# Minibinder design against the putative acetyltransferase SAR0816

The target was the putative acetyltransferase SAR0816 from Staphylococcus aureus.

Target sequence: MRKFLSKEYHRTNPLWHVYRLVKFSKVFKNVIIIEFSKFIPSMVLKRHIYKQILNINIGNQSSIAYKVMLDIFYPELITIGSNSVIGYNVTILTHEALVDEFRYGPVTIGSNTLIGANATILPGITIGDNVKVAAGTVVSKDIPDNGFAYGNPMYIKMIRR

Starting binder sequence: DDDDEKVDKKILKAFLRFFIAPLAKPALKLSEKGAKFLIEIMYEIVMKLLSKLASLKERNKFFYDNFKKYNKNPKHIEIVKEIIKEN

This is the structural model for those sequences.
Amino acid sequence: MRKFLSKEYHRTNPLWHVYRLVKFSKVFKNVIIIEFSKFIPSMVLKRHIYKQILNINIGNQSSIAYKVMLDIFYPELITIGSNSVIGYNVTILTHEALVDEFRYGPVTIGSNTLIGANATILPGITIGDNVKVAAGTVVSKDIPDNGFAYGNPMYIKMIRR
Amino acid sequence: DDDDEKVDKKILKAFLRFFIAPLAKPALKLSEKGAKFLIEIMYEIVMKLLSKLASLKERNKFFYDNFKKYNKNPKHIEIVKEIIKEN
Repeated sequence: MRKFLSKEYHRTNPLWHVYRLVKFSKVFKNVIIIEFSKFIPSMVLKRHIYKQILNINIGNQSSIAYKVMLDIFYPELITIGSNSVIGYNVTILTHEALVDEFRYGPVTIGSNTLIGANATILPGITIGDNVKVAAGTVVSKDIPDNGFAYGNPMYIKMIRR
Repeated sequence: DDDDEKVDKKILKAFLRFFIAPLAKPALKLSEKGAKFLIEIMYEIVMKLLSKLASLKERNKFFYDNFKKYNKNPKHIEIVKEIIKEN
């Protein structure tokens, strides 16, 4: 089960009044940093920017590839372990602004884990160590250590050598 | 953090120059309040990213020189000077 807090809305979707939920200055800063950084070829520099400006917890030697979209409201709720790879055009969400609900929750990605290109990680997900997430997967459930996840809806199978 | 220490200062400065240019010039078309908002965000980013790689004096000079290159408005330059004084 995904770990998130939620608030219900009955008349107007929460995104219409989004700056009652998050500061405009925070969101503006996060957007410009993410947009300027997405094409940086240096993994060391990209990691530095994301840690220092977005307050993301990223372990040593973790690579964030081209066009990764990080959550603009709560990037600080993202944790990535060491020696992990976030593939091209992956989306990591720590909030969901629905028609009648606003949700937010942390995302944790372990060490030595591959998130395949174009995967989407939903709020409140924990992905363990030594995991492989196939390209295009929608990660809607936690993935234990040594798991292999694929598809939408997502399936998990355990990978042994 | 060990990998933060491996950041090449020359490469980071190059990125920051490309970051400052497209934001400093559009500030010319904003109100004084809008320009101040944008200048404060740019300054914060430069100071945080270079915090372990350059002295306060070097960071302030870097920001001032690169902002002034693209924005010659005396009121905006005064905003930069005031921000530098406060830090």

All structures and effects on binding described here were computed by prediction rather than measured in a laboratory.

## 1. Phe19Met + Pro22Thr + Phe63Leu

In binder helix 1, Phe19 lay against the target's Ile32 and Phe36, and Pro22 against the same Phe36. Phe63, in binder helix 3, made no lasting contact. With these edits, the binder was predicted to grip the target about the same. Met19 and Thr22 kept the old partners, which may explain the tolerance. The starting design remained the running best.

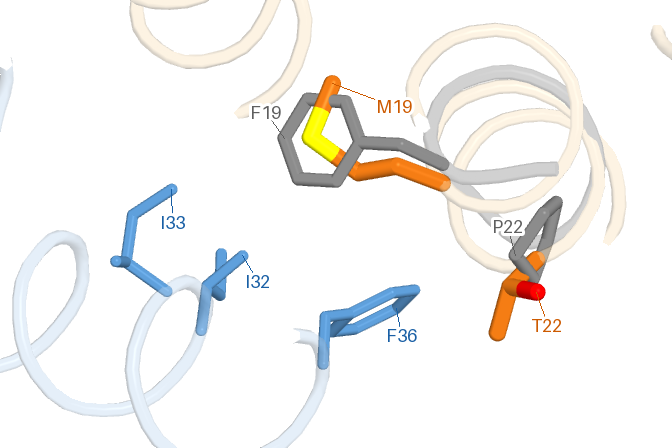
Phe19Met and Pro22Thr, with old side chains in gray, new ones in orange, and target Ile32, Ile33 and Phe36 in blue. Dashes in these pictures mark polar contacts in a single prediction; the description keeps to bonds found in a majority of the models.

## 2. Asp4Tyr + Val7Ile + Phe37Ala

In the binder's N-terminal loop, Asp4 formed salt bridges with target Arg47 and Lys51 and, like Val7, touched target His48. Phe37, in binder helix 2, covered target Phe24, Ser25 and Phe28. Once the edits were introduced, the predicted interaction weakened greatly. The mutant could not be placed reliably, perhaps because it had lost both a paired charge and a large hydrophobic ring.

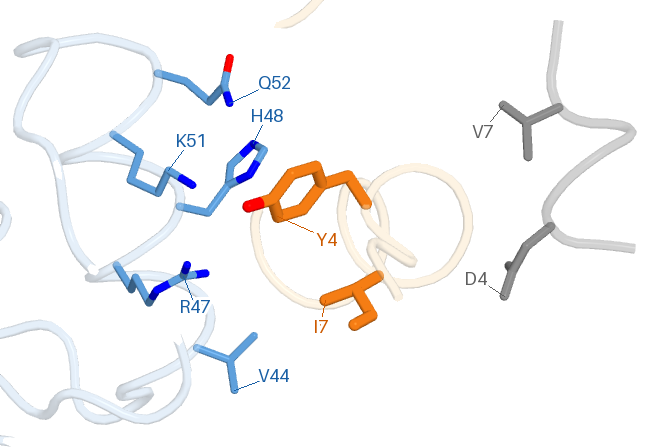
Asp4Tyr and Val7Ile near target Val44, Arg47, His48, Lys51 and Gln52, with the old binder laid onto the new pose.

## 3. Glu32Tyr + Ser55Asp + Arg59Lys

The binder's Glu32 (helix 2), Ser55 (the following loop) and Arg59 (helix 3) had no consistent target partners. The computed verdict was a large loss. The new residues made no stable contacts either, yet the binder took a different pose. The contacts did not explain why.

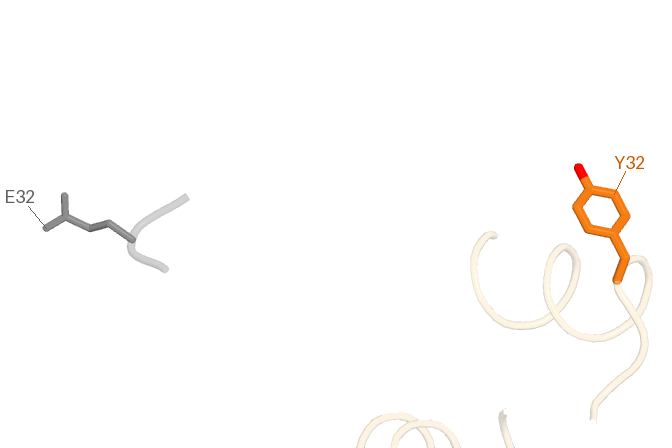
Glu32Tyr, with the old binder laid onto the new pose and no target residue close enough to draw.

## 4. Phe19Met

Binder Phe19, which rested on target Ile32 and Phe36, was now changed alone. Predicted target engagement fell far below that of the running best, and no dependable binding pose emerged. Since mutant 1 had tolerated the same edit, its effect probably depended on the surrounding sequence.

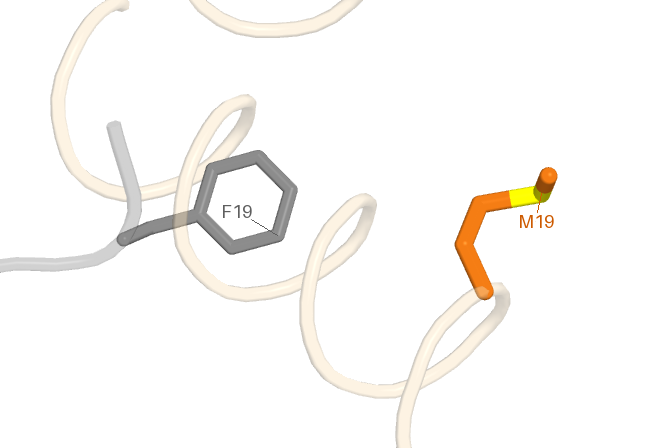
Phe19Met, with the old binder laid onto the new pose and no target residue close enough to draw.

## 5. Ile11Glu

Ile11, in binder helix 1, only grazed target Leu45. Predicted binding was essentially unchanged relative to the running best. Glu11 hydrogen-bonded to Ser42 in a target loop, while binder Asp4 stopped packing against target His48. The site seemed to accept a polar side chain, but the edit was not kept.

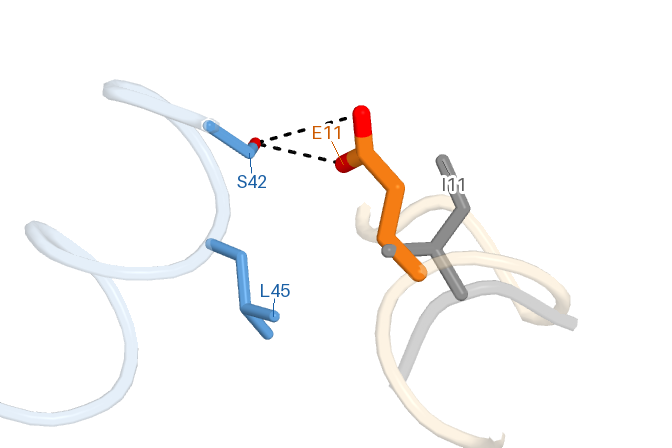
Ile11Glu beside target Ser42 and Leu45.

## 6. Phe19Met + Pro26Phe + Glu40Lys

Binder Phe19 touched target Ile32 and Phe36, whereas the binder's Pro26 (helix 1) and Glu40 (helix 2) had no regular partners. The combination was predicted to be beneficial and became the running best. Met19 kept both contacts, binder Leu23 reached target Phe36, and binder Glu5 reached target Val44. Phe26 and Lys40 stayed off the interface, so they may have acted through the binder's shape, for example by removing a helical proline. No single edit could be credited.

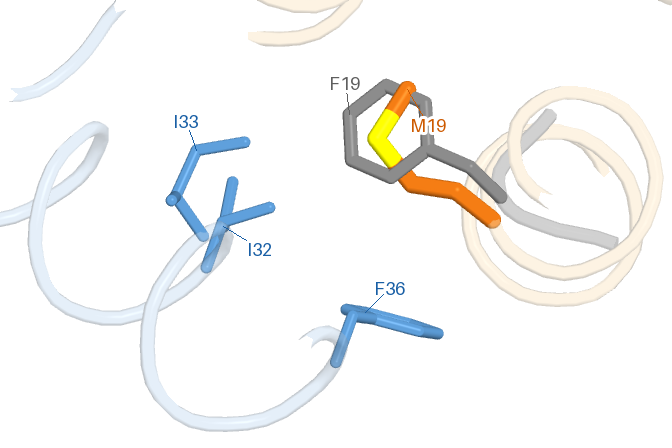
Phe19Met beside target Ile32, Ile33 and Phe36.

## 7. Leu53Phe

Leu53, in the loop after binder helix 2, had no lasting contact with the target. With Leu53Phe, the binder was predicted to grip better, and this mutant became the running best. Phe53 lay against target His48, and binder Asp3 gained hydrogen bonds to target Asn60 and Gln61. The larger, aromatic side chain may have helped by meeting the histidine ring or by settling the nearby loops.

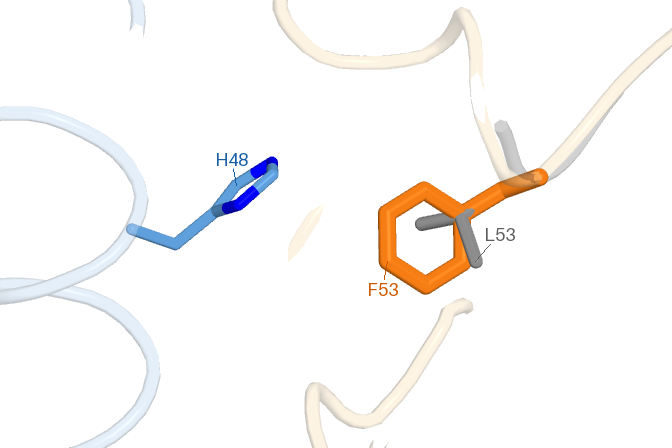
Leu53Phe beside target His48.

## 8. Pro22Thr

Binder Pro22 sat against target Phe36. Once Pro22Thr was introduced, the modelled interaction weakened slightly, and the running best stood. Thr22 touched the same ring, so the contacts offered no clear reason for the dip.

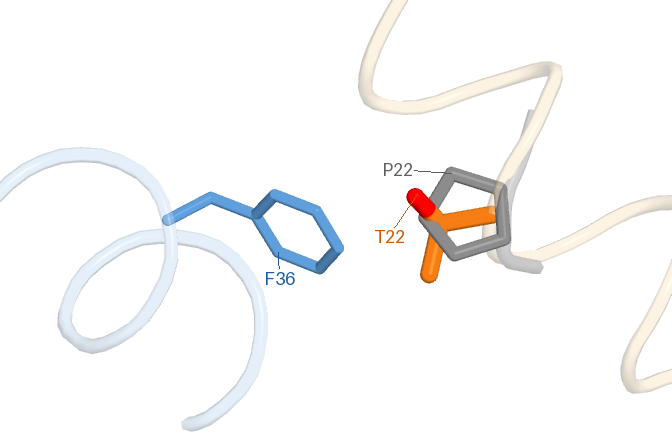
Pro22Thr beside target Phe36.

## 9. Ile11Glu + Pro22Thr + Ser51Glu

Binder Ile11 brushed target Leu45, binder Pro22 met target Phe36, and Ser51, in binder helix 2, had no regular partner. The computed verdict was a slight gain, and all three edits entered the running best. Glu11 hydrogen-bonded to target Ser42, Thr22 stayed on target Phe36, and Glu51 made no stable contact. The binder's Leu49 and Phe53 loosened from target His48, suggesting that those contacts were dispensable. Neither Ile11Glu nor Pro22Thr had helped alone, so the gain may have come from Ser51Glu or from the combination.

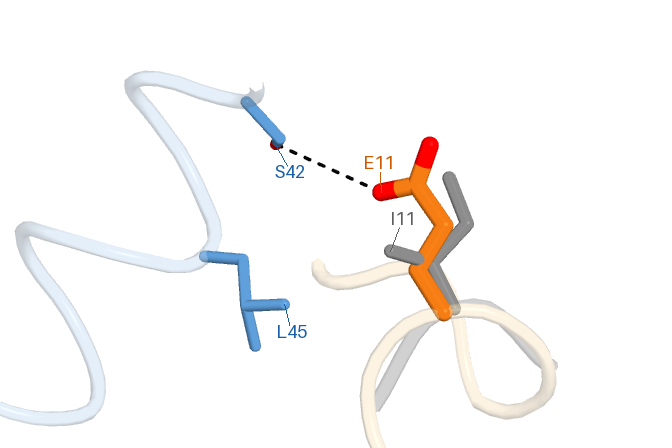
Ile11Glu beside target Ser42 and Leu45.

## 10. Asp1Ser

The binder's Asp1 made a backbone hydrogen bond to target Asn60. Predicted engagement with Asp1Ser was comparable to the running best, and the edit was not carried forward. Ser1 made the same bond, presumably because it did not depend on the side chain.

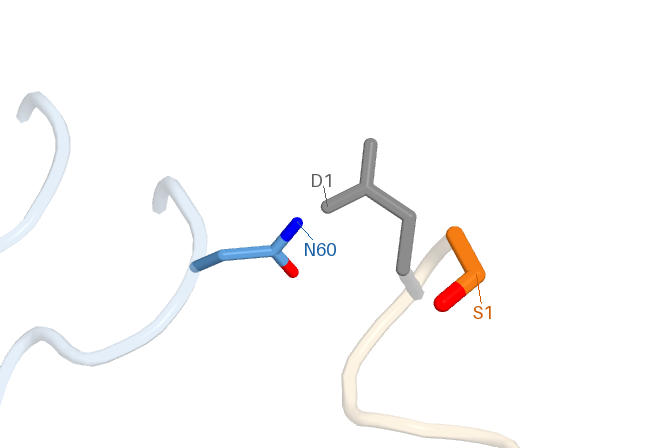
Asp1Ser beside target Asn60.

## 11. Lys13Glu + Met19Phe + Ser55Asp

Binder Met19 now touched only target Phe36, and the binder's Lys13 (helix 1) and Ser55 were off the interface. Predicted binding was about unchanged, leaving the running best in place. Phe19 added target Ile32, while Glu13 and Asp55 found no partners. Gains and losses elsewhere may have balanced out. Ser55Asp, also part of mutant 3, appeared tolerable in this setting.

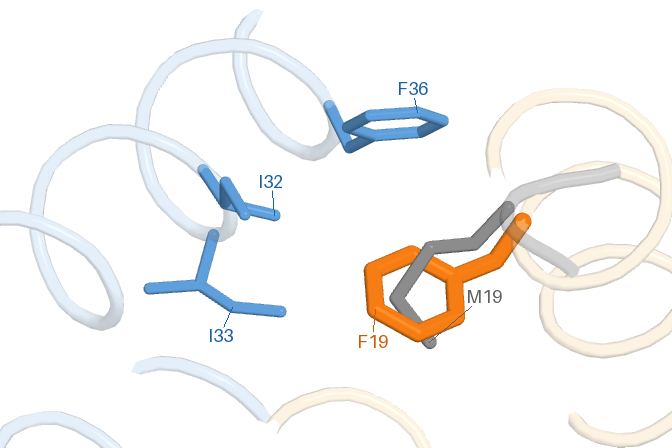
Met19Phe beside target Ile32, Ile33 and Phe36.

## 12. Lys13Leu

Binder Lys13 had no consistent target contact. The edit was predicted to be inconsequential and was not kept. Leu13 also stayed clear of the target, which probably explains the indifference. Binder Asp1 traded its bond to target Asn60 for salt bridges with target Arg47 and Lys51, without evident benefit.

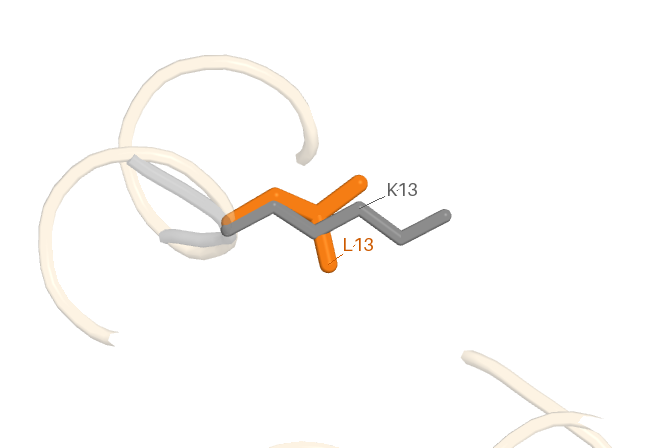
Lys13Leu, with no target residue close enough to draw.

## 13. Phe18Trp

Phe18, in binder helix 1, leaned on target Phe36. With Phe18Trp, the binder was expected to grip about the same, so the running best stood. Trp18 spanned target Phe36 and Phe39, suggesting that there was room for a larger ring but little to gain from it.

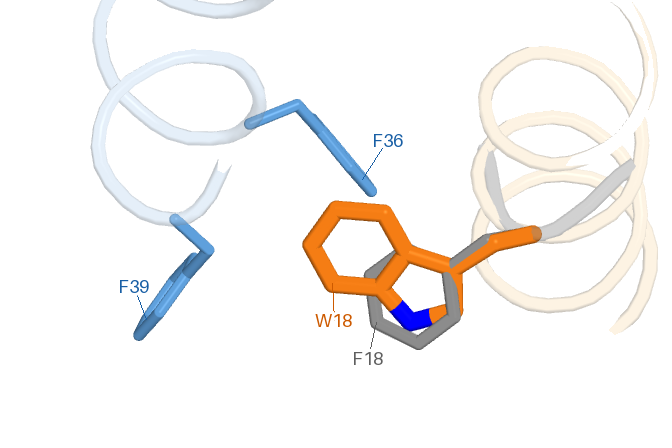
Phe18Trp beside target Phe36 and Phe39.

## 14. Asp3Thr + Asp4Lys + Phe18Tyr

Binder Asp3 contacted target Arg47, Asn60 and Gln61; binder Asp4 engaged target Arg47, His48 and Lys51; and binder Phe18 met target Phe36. Once the edits were introduced, the predicted interaction weakened, and they were dropped. Thr3 only skimmed target Arg47 and Lys51, and Lys4 held no contact. Tyr18 reached the same two rings as the tolerated Trp18. The likelier cause was therefore the removal of two acids, and the addition of a positive charge, beside a basic target patch.

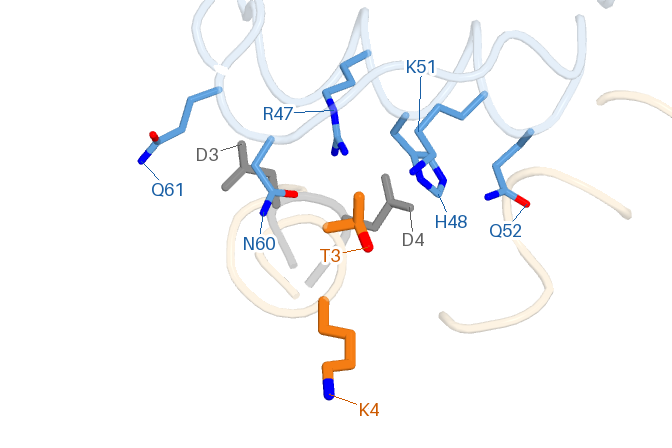
Asp3Thr and Asp4Lys near target Arg47, His48, Lys51, Gln52, Asn60 and Gln61.

## 15. Met19Phe

Binder Met19, resting on target Phe36, was returned to its starting identity. The computed verdict was neutral, and Met19 stayed. Phe19 picked up target Ile32 as binder Leu23 let go of it, so the two may simply have exchanged roles. In this background, either hydrophobic residue seemed to serve.

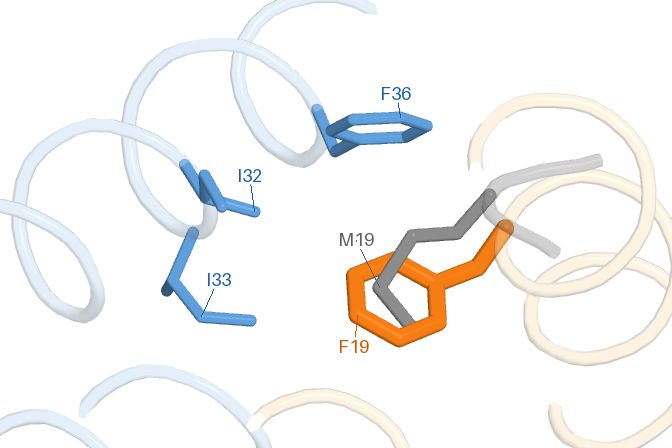
Met19Phe beside target Ile32, Ile33 and Phe36.

## 16. Phe15Trp

Phe15, in binder helix 1, nestled among target Phe36, Ile40 and Ile49. Modelled engagement with Phe15Trp was comparable to the running best, which was retained. Trp15 kept these partners and added a hydrogen bond to the backbone of target Phe36. Hydrophobic coverage, which both rings supplied, probably mattered more than the extra bond.

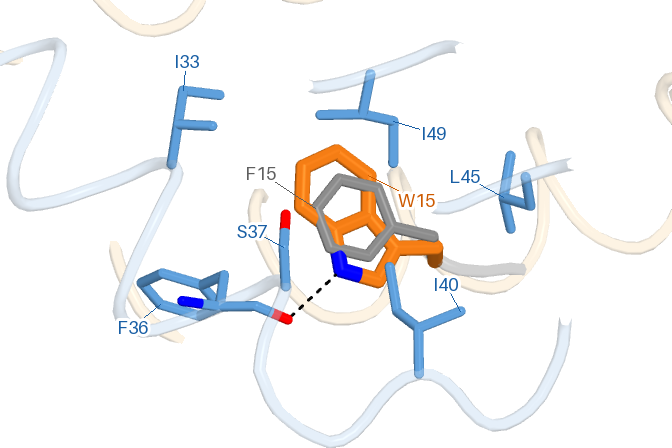
Phe15Trp among target Ile33, Phe36, Ser37, Ile40, Leu45 and Ile49.

## 17. Phe15Val + Lys48Asn + Phe53Asn

Binder Phe15 touched target Phe36, Ile40 and Ile49. Lys48, in binder helix 2, lay along target Gln52 and Ile53, and binder Phe53 grazed target His48. Predicted binding was weakened relative to the running best. Val15 touched target Ile40 and Leu45 but missed Phe36 and Ile49. Asn48 kept only target Ile53, and Asn53 had no stable partner. The shorter side chains probably buried less hydrophobic surface, though their effects could not be separated.

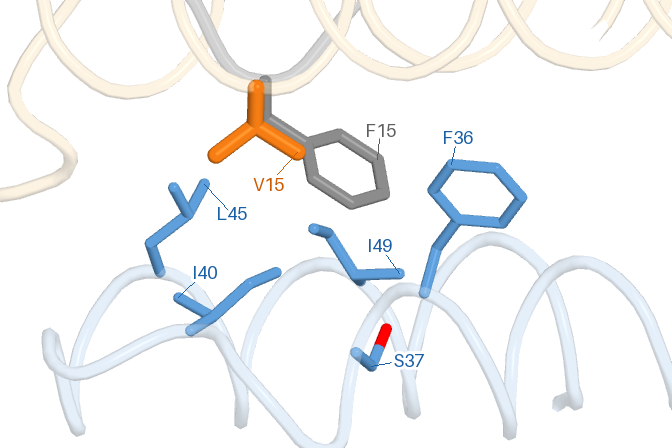
Phe15Val among target Phe36, Ser37, Ile40, Leu45 and Ile49.

## 18. Asp2Gln + Asp3Gln + Leu49Asn

Binder Asp2 lightly touched target Arg47, Lys51 and Asn60, and binder Asp3 engaged target Arg47, Asn60 and Gln61. Leu49, in binder helix 2, pressed against target Ile49, Gln52 and Ile53. The combination was predicted to be strongly detrimental. Both glutamines made backbone hydrogen bonds to target Asn60, but binder Asp4 lost its salt bridge to target Arg47. Asn49 made a backbone hydrogen bond to target His48 and packed only against target Ile53. A polar amide on a hydrophobic surface and a less acidic loop could both have contributed.

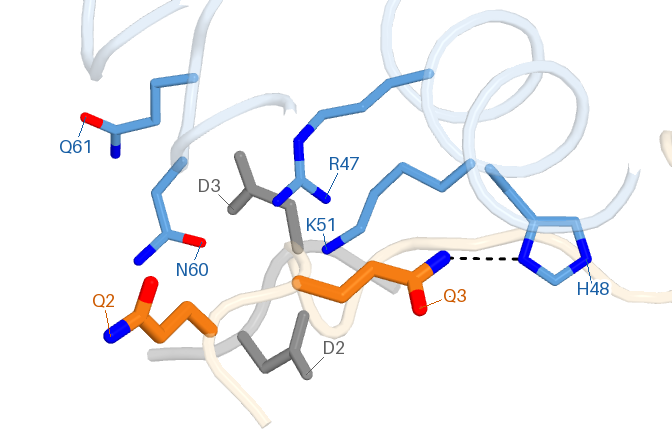
Asp3Gln and Asp2Gln near target Arg47, His48, Lys51, Asn60 and Gln61.

## 19. Asp1Leu + Asp4Tyr + Ile45Met

Binder Asp1 bonded to target Asn60, and binder Asp4 engaged target Arg47, His48 and Lys51. Ile45, in binder helix 2, sat on target Lys29 and Ile33. With these edits, the binder was predicted to grip worse. Leu1 scarcely reached target Asn60, while Met45 kept the old partners and added target Ile53. Tyr4 touched target His48 and hydrogen-bonded to target Gln52 but could form no salt bridges. That loss was a plausible cause, since every mutant lacking Asp4 fared worse, although none changed it alone.

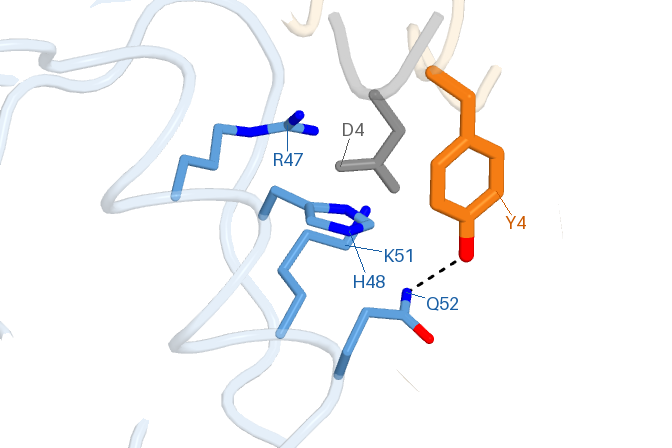
Asp4Tyr beside target Arg47, His48, Lys51 and Gln52.

## The overall best design

Mutant 9 was the overall best, carrying Ile11Glu + Phe19Met + Pro22Thr + Pro26Phe + Glu40Lys + Ser51Glu + Leu53Phe. It was predicted to bind far better than the starting design, with a confidently modelled interface.

Final binder sequence: DDDDEKVDKKELKAFLRFMIATLAKFALKLSEKGAKFLIKIMYEIVMKLLEKFASLKERNKFFYDNFKKYNKNPKHIEIVKEIIKEN

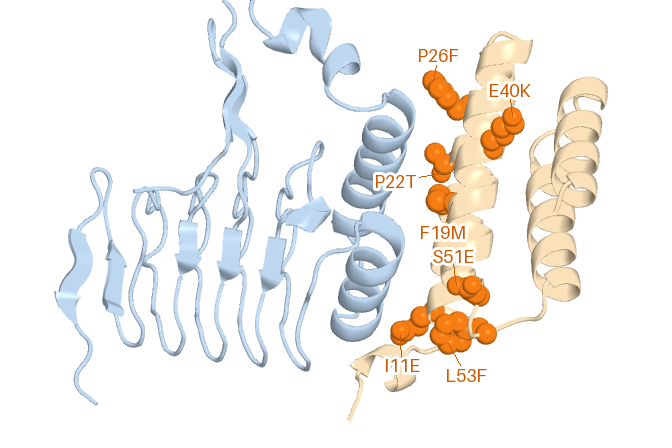
The whole final complex, with the target in pale blue, the binder in pale orange, and side chains that differ from the start as orange spheres.

## What this target wants from a binder

The predictions favored hydrophobic coverage of the target's helices. On binder helix 1, that meant a large aromatic at position 15 against target Phe36, Ile40 and Ile49. An aromatic at 18, Met or Phe at 19 (depending on background) and Leu at 23 also gathered around target Phe36. On binder helix 2, Phe37, Leu38, Ile41 and Ile45 covered the target's face from Phe24 to Ile33, while binder Leu49 met target Ile49 and Ile53.

They also favored an acidic N-terminal loop, especially binder Asp3 and Asp4, facing the target's Arg47, His48, Lys51, Asn60 and Gln61. Phe at binder position 53 was the only edit predicted to help on its own, while positions 1, 11 and 13 tolerated the single edits tried.

The predictions disfavored mutants that removed the acids at binder positions 3 and 4, shrank Phe15 or Phe37, or made Leu49 polar, although each of these lessons came from combined edits. Enlarging positions 15 or 18 to Trp added contacts without predicted benefit. Edits away from the interface were not automatically safe, since one such set changed the pose and sharply reduced predicted binding.